User: The target is a cell surface protein from Methanosarcina, possibly just one domain of it: MGSSVQQSTAPASVDKVSTTAVKNGIATAYWLELQAYPSTNTRALWLNVDNDWRYLSKPSSNIETSVQNAFANPDVFQVKVWYSGQKIVGLVVMTK

The starting binder is a nanobody: EVQLVESGGGLVQAGGSLRLSCVASGITLGNTPMAWYRQPPGNERDWVATIGLTLIAYADSVKGRFTVSRDNAKNTLYLQMNSLEPEDTATYYCWDYEAEIWGQGTLVTVSS

How does it sit on the target?

Advisor: All structures and outcomes here come from a structure prediction model, and real binding may differ. Numbering runs sequentially along each chain, not by an antibody scheme.

The nanobody lies against strands rich in aromatic residues. In CDR1, P33 rests on target W46 and Y55. In CDR2, L53, T54 and L55 make backbone hydrogen bonds to target E33, while T50, L55 and A57 cover target tryptophans. CDR3, from W95 to E100, meets target W46, Y55, Q86 and K87. Framework Y37 and W47 reach target D52 and, respectively, Q86 and W53.

User: Binder T50 packs against target W46. What does T50V do?

Advisor: This variant is more likely to bind, by the model, and becomes the incumbent. V50 touches both target W31 and W46. The pose shifts: binder L53 gains contact with target E33 and T42, and binder T54 with target Q35, while T54 loses its hydrogen bond to target W31, and binder L55 and A57 leave target W53. Valine swaps threonine's hydroxyl for a methyl, which probably suits the tryptophan rings better.

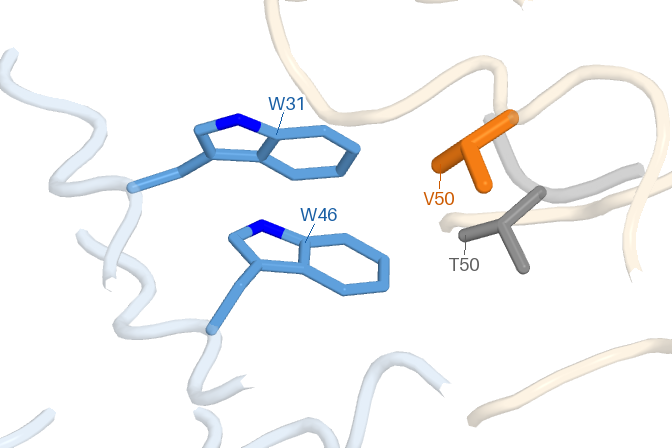
T50V beside target W31 and W46, with the old side chain gray, the new one orange and target residues blue. In every panel, a dashed line is a polar contact in that particular model; the text follows the consensus of the predictions, so the two can differ.

User: With V50 in place, what about E98L? That CDR3 glutamate hydrogen bonds to target Y55.

Advisor: Affinity is expected to fall sharply. The model cannot place this variant reliably, so there are no new contacts to read. Leucine cannot accept a hydrogen bond from the tyrosine hydroxyl, which may be the cause.

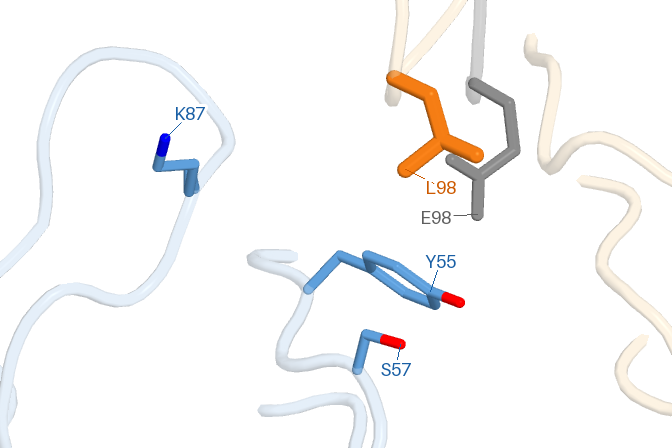
E98L with target Y55, S57 and K87.

User: Binder E100 lies against target K87 and forms a salt bridge with it. How does E100T fare?

Advisor: The model makes it less likely to bind than the incumbent. T100 still touches target K87, but the salt bridge is gone, and binder T54 loses target Q35. Removing the charge opposite the lysine is the likely cost.

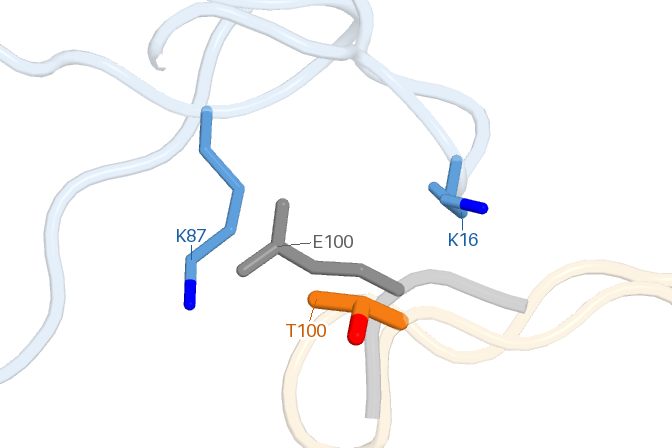
E100T with target K16 and K87.

User: And E100Q, with an amide replacing the carboxylate that pairs with target K87?

Advisor: A large reduction in affinity is expected. Q100 touches the lysine without a salt bridge, and the pose moves. Binder V50 trades target W31 for W53, while binder L53 and T54 lose packing on target E33 and Q35, respectively. Glutamate's shape without its charge seems insufficient, though why this fares worse than threonine is unclear.

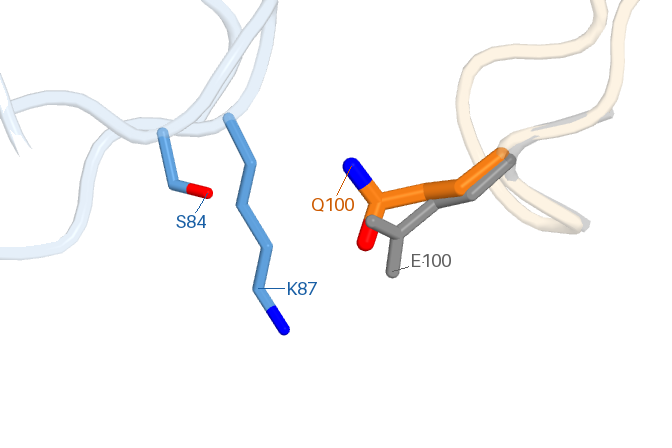
E100Q with target S84 and K87, the old binder laid onto the new pose.

User: Binder Y97 sits against target W46, Y55 and Q86. What happens with Y97H?

Advisor: Binding becomes far less likely, by the model, and no dependable pose emerges. Histidine is smaller and more polar, so it probably cannot replace the broad ring that spans those target residues.

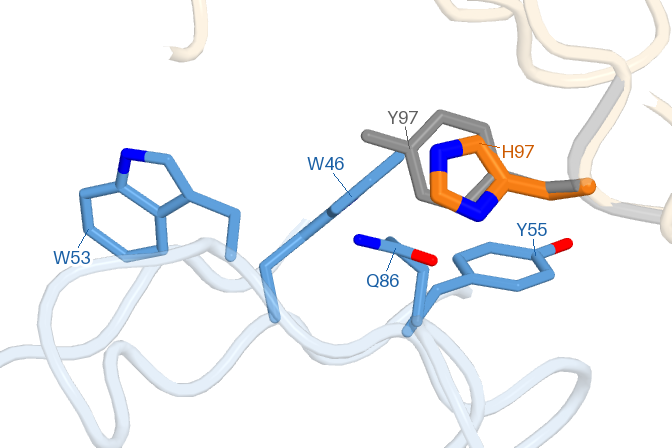
Y97H with target W46, W53, Y55 and Q86, the variant laid onto the earlier design's pose.

User: Binder G52, in CDR2, only grazes target E33 and W46. What comes of G52Y?

Advisor: It is expected to reduce affinity greatly, and the model settles on no clear placement. Glycine's light contact need not mean spare room: a tyrosine could crowd the spot where the CDR2 backbone approaches target E33.

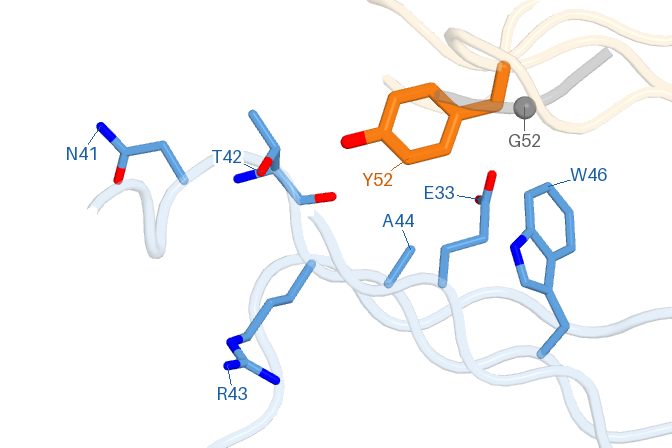
G52Y with target E33, T42, A44 and W46, the variant laid onto the earlier design's pose.

User: Binder P33 rests on target W46 and Y55. How about P33F?

Advisor: By the model, this variant is much less likely to bind. Its position on the target is too uncertain to describe. One possibility is that a broad, rigid ring cannot fit between the binder and those target aromatics.

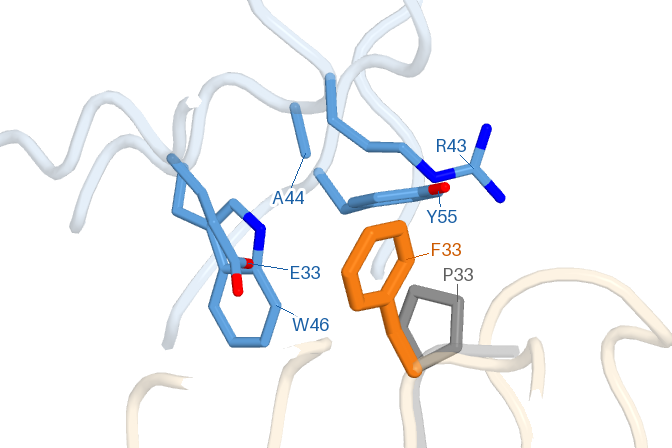
P33F with target E33, A44, W46 and Y55.

User: Back at the glycine that brushes target E33 and W46, what does G52K do?

Advisor: Expected affinity drops steeply, again without a trustworthy pose. Lysine might in principle pair with target E33, but its failure alongside tyrosine suggests that large side chains do not fit here, charged or not.

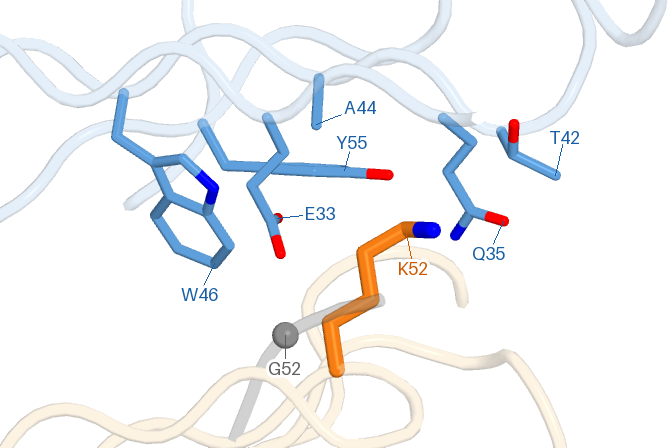
G52K with target E33, Q35, W46 and Y55, the variant laid onto the earlier design's pose.

User: Binder W95, in CDR3, packs against target Q86. What is the result of W95S?

Advisor: The variant is far less likely to bind, by the model. S95 hydrogen bonds to target Q86, but the pose shifts, and binder V50, L53 and T54 lose packing on target W31, E33 and Q35, respectively. A small hydroxyl apparently cannot replace the support of the indole ring.

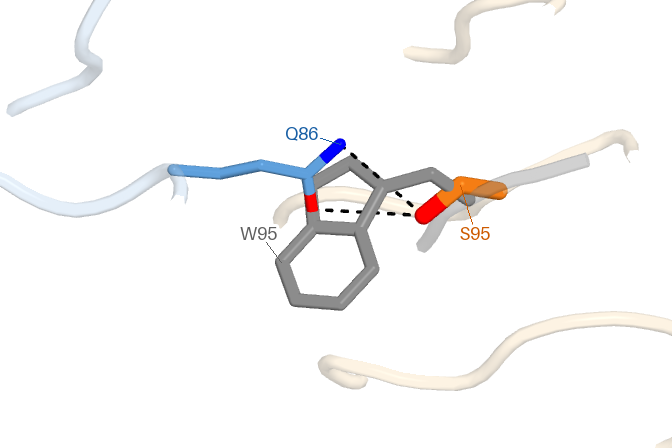
W95S with target Q86.

User: Binder L53 has a backbone hydrogen bond to target E33 and packs on target E33, T42 and R43. What about L53S?

Advisor: That edit is expected to reduce affinity. S53 keeps the backbone bond and adds a side-chain hydrogen bond to target E33, but gives up leucine's packing. Binder T54 also moves from target Q35 to A36. The lost nonpolar surface probably outweighs the added bond.

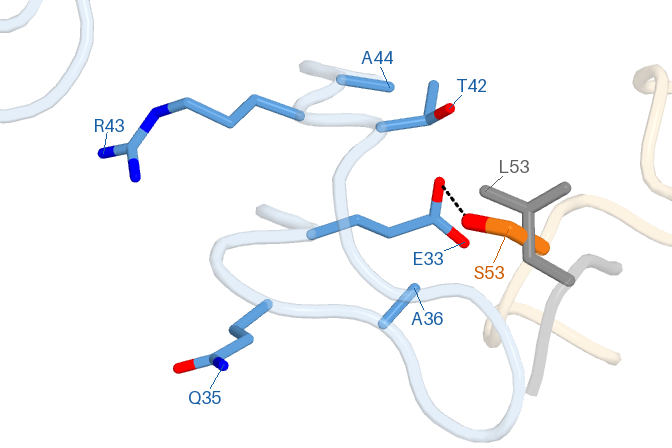
L53S with target E33, Q35, A36, T42 and R43.

User: And L53K, replacing the same leucine against target E33, T42 and R43?

Advisor: Binding is less likely than for the incumbent, by the model. K53 keeps the backbone bond and packs on target E33, but forms no salt bridge and misses target T42 and R43. Nearby contacts reshuffle, with binder V50 and L55 picking up target W53 and V50 leaving target W31. As with serine, leucine's compact nonpolar bulk seems to be missed.

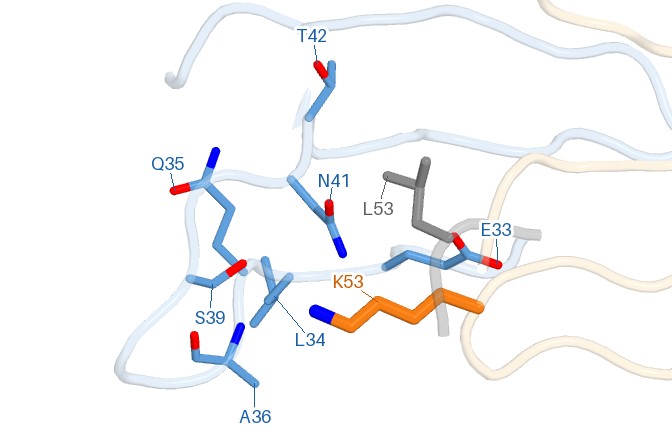
L53K with target E33, Q35, A36 and T42.

User: Returning to the tryptophan on target Q86, how does W95T do?

Advisor: Lower affinity is expected. T95 hydrogen bonds to target Q86 and binder E98 gains a backbone bond to target K87, while binder Y37 stops packing on Q86. The loss is milder than with serine, perhaps because of the extra methyl, but both edits suggest that bulk matters more here than a hydrogen bond.

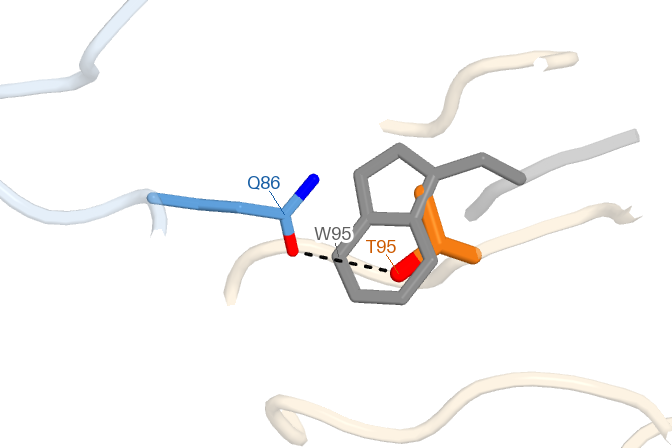
W95T with target Q86.

User: What if E100F puts a ring in place of the salt bridge to target K87?

Advisor: The model rates it less likely to bind. F100 lies against target K87, and other contacts hold. Threonine, glutamine and phenylalanine all touch the lysine and all fall behind, pointing to the negative charge as the useful feature.

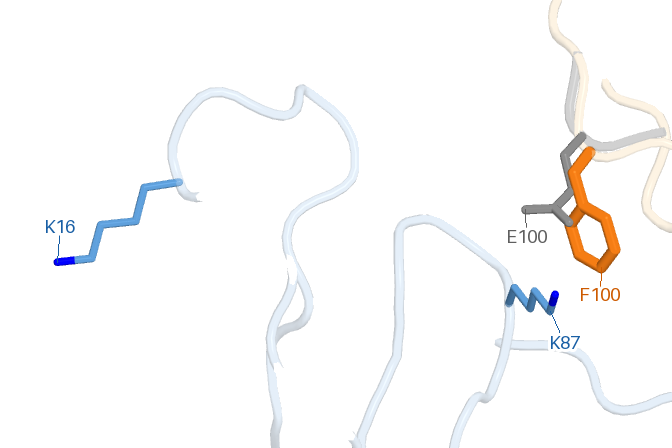
E100F with target K16 and K87.

User: What does G52S do at the glycine that skims target E33 and W46?

Advisor: It is expected to reduce affinity, though less than tyrosine or lysine. S52 hydrogen bonds to target E33 and packs on target W46, but the pose shifts. Binder L53 loses its backbone bond and packing to E33, and binder V50 trades target W31 for W53. Even a small side chain appears to disturb how this loop sits.

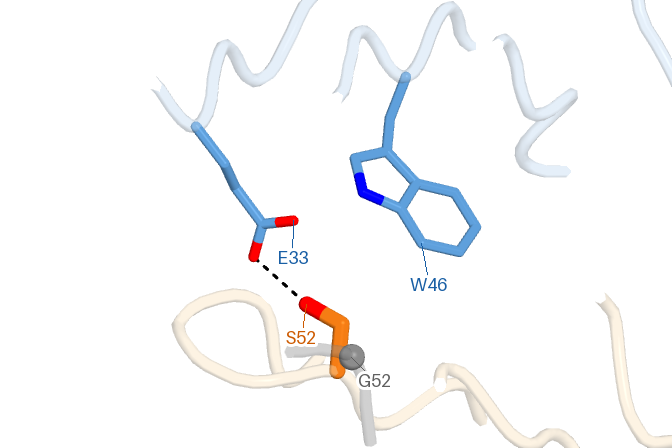
G52S with target E33 and W46.

User: In the incumbent, binder A57 touches target W31. What about A57I?

Advisor: Expected affinity is about the same, so the incumbent stays. I57 still touches target W31. Binder V50 switches from target W31 to W53, and binder Y37 and T54 lose packing on target Q86 and Q35, respectively. The extra bulk seems tolerated without a net gain.

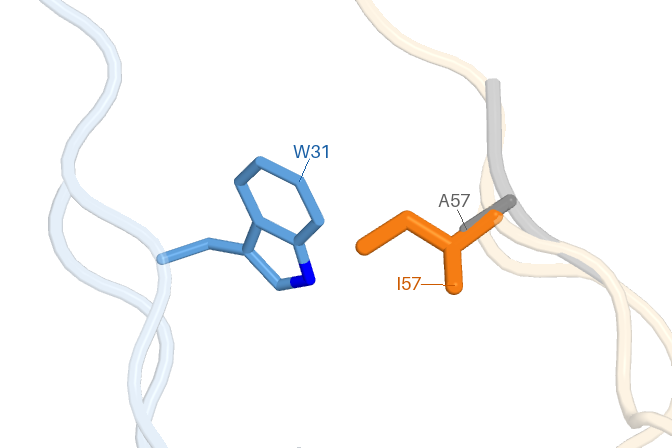
A57I with target W31, the old binder laid onto the new pose.

User: Binder T54 hydrogen bonds to target E33 through both backbone and side chain, and touches target Q35. How does T54E fare?

Advisor: This one is less likely to bind, by the model. E54 keeps only the backbone bond, the pose shifts, and binder E100 loses packing on target K87. Replacing a hydroxyl donor with a carboxylate probably both removes a bond and repels target E33.

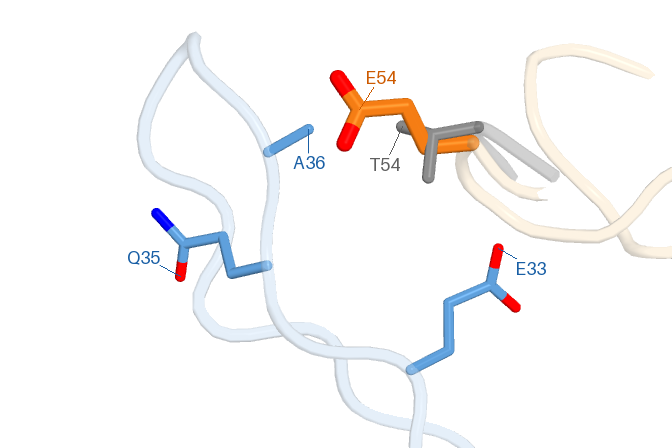
T54E with target E33, Q35 and A36.

User: And P33K, at the proline lying on target W46 and Y55?

Advisor: It is expected to enhance affinity and becomes the incumbent, retaining V50. K33 packs on the same target rings. The pose shifts, with binder L53 losing packing on target E33 and T42, and binder T54 on target Q35. The contacts alone do not explain the gain. A flexible, positively charged chain may lie favorably along aromatic faces where rigid phenylalanine cannot fit.

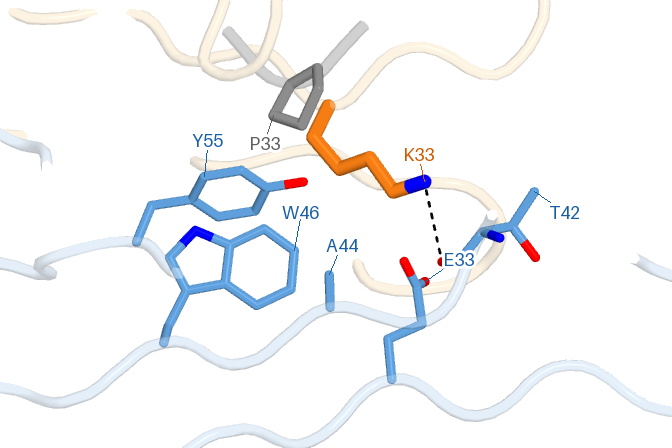
P33K with target E33, T42, A44, W46 and Y55.

User: Which design comes out best overall?

Advisor: The best is P33K/T50V: EVQLVESGGGLVQAGGSLRLSCVASGITLGNTKMAWYRQPPGNERDWVAVIGLTLIAYADSVKGRFTVSRDNAKNTLYLQMNSLEPEDTATYYCWDYEAEIWGQGTLVTVSS

By the model, it is far more likely to bind than the starting design, although its predicted interface is only moderately confident.

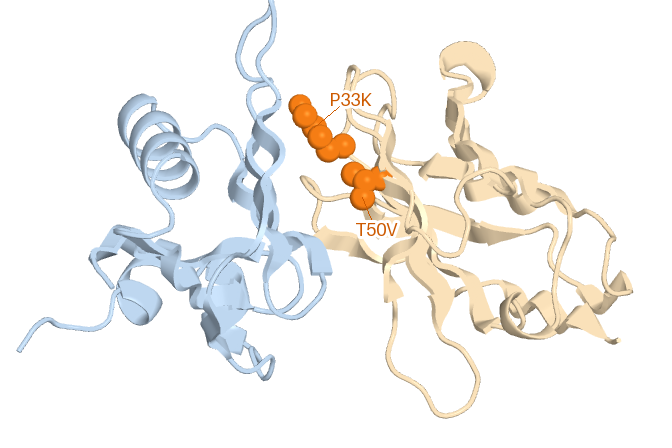
The whole final complex, with the target pale blue, the binder pale orange and side chains that differ from the start as orange spheres.

User: What does this target want from a binder?

Advisor: The predictions favor covering the aromatic patch of target W31, W46 and Y55. On the binder, that means valine at 50, lysine at 33 and tyrosine at 97, with alanine or isoleucine acceptable at 57. Binder L55 also lies on this patch, though no edit tests it.

Around target E33, they favor a close CDR2 backbone, with binder glycine at 52, leucine at 53 and threonine at 54. In CDR3, they favor tryptophan at 95 against target Q86, glutamate at 98 to hydrogen bond with target Y55, and glutamate at 100 to pair with target K87.

They disfavor adding a side chain at binder 52, phenylalanine at 33, an acid at 54, and neutral replacements for either of those CDR3 glutamates. Trading a large packing residue for a small polar one also lowers predicted affinity, even when a new hydrogen bond forms.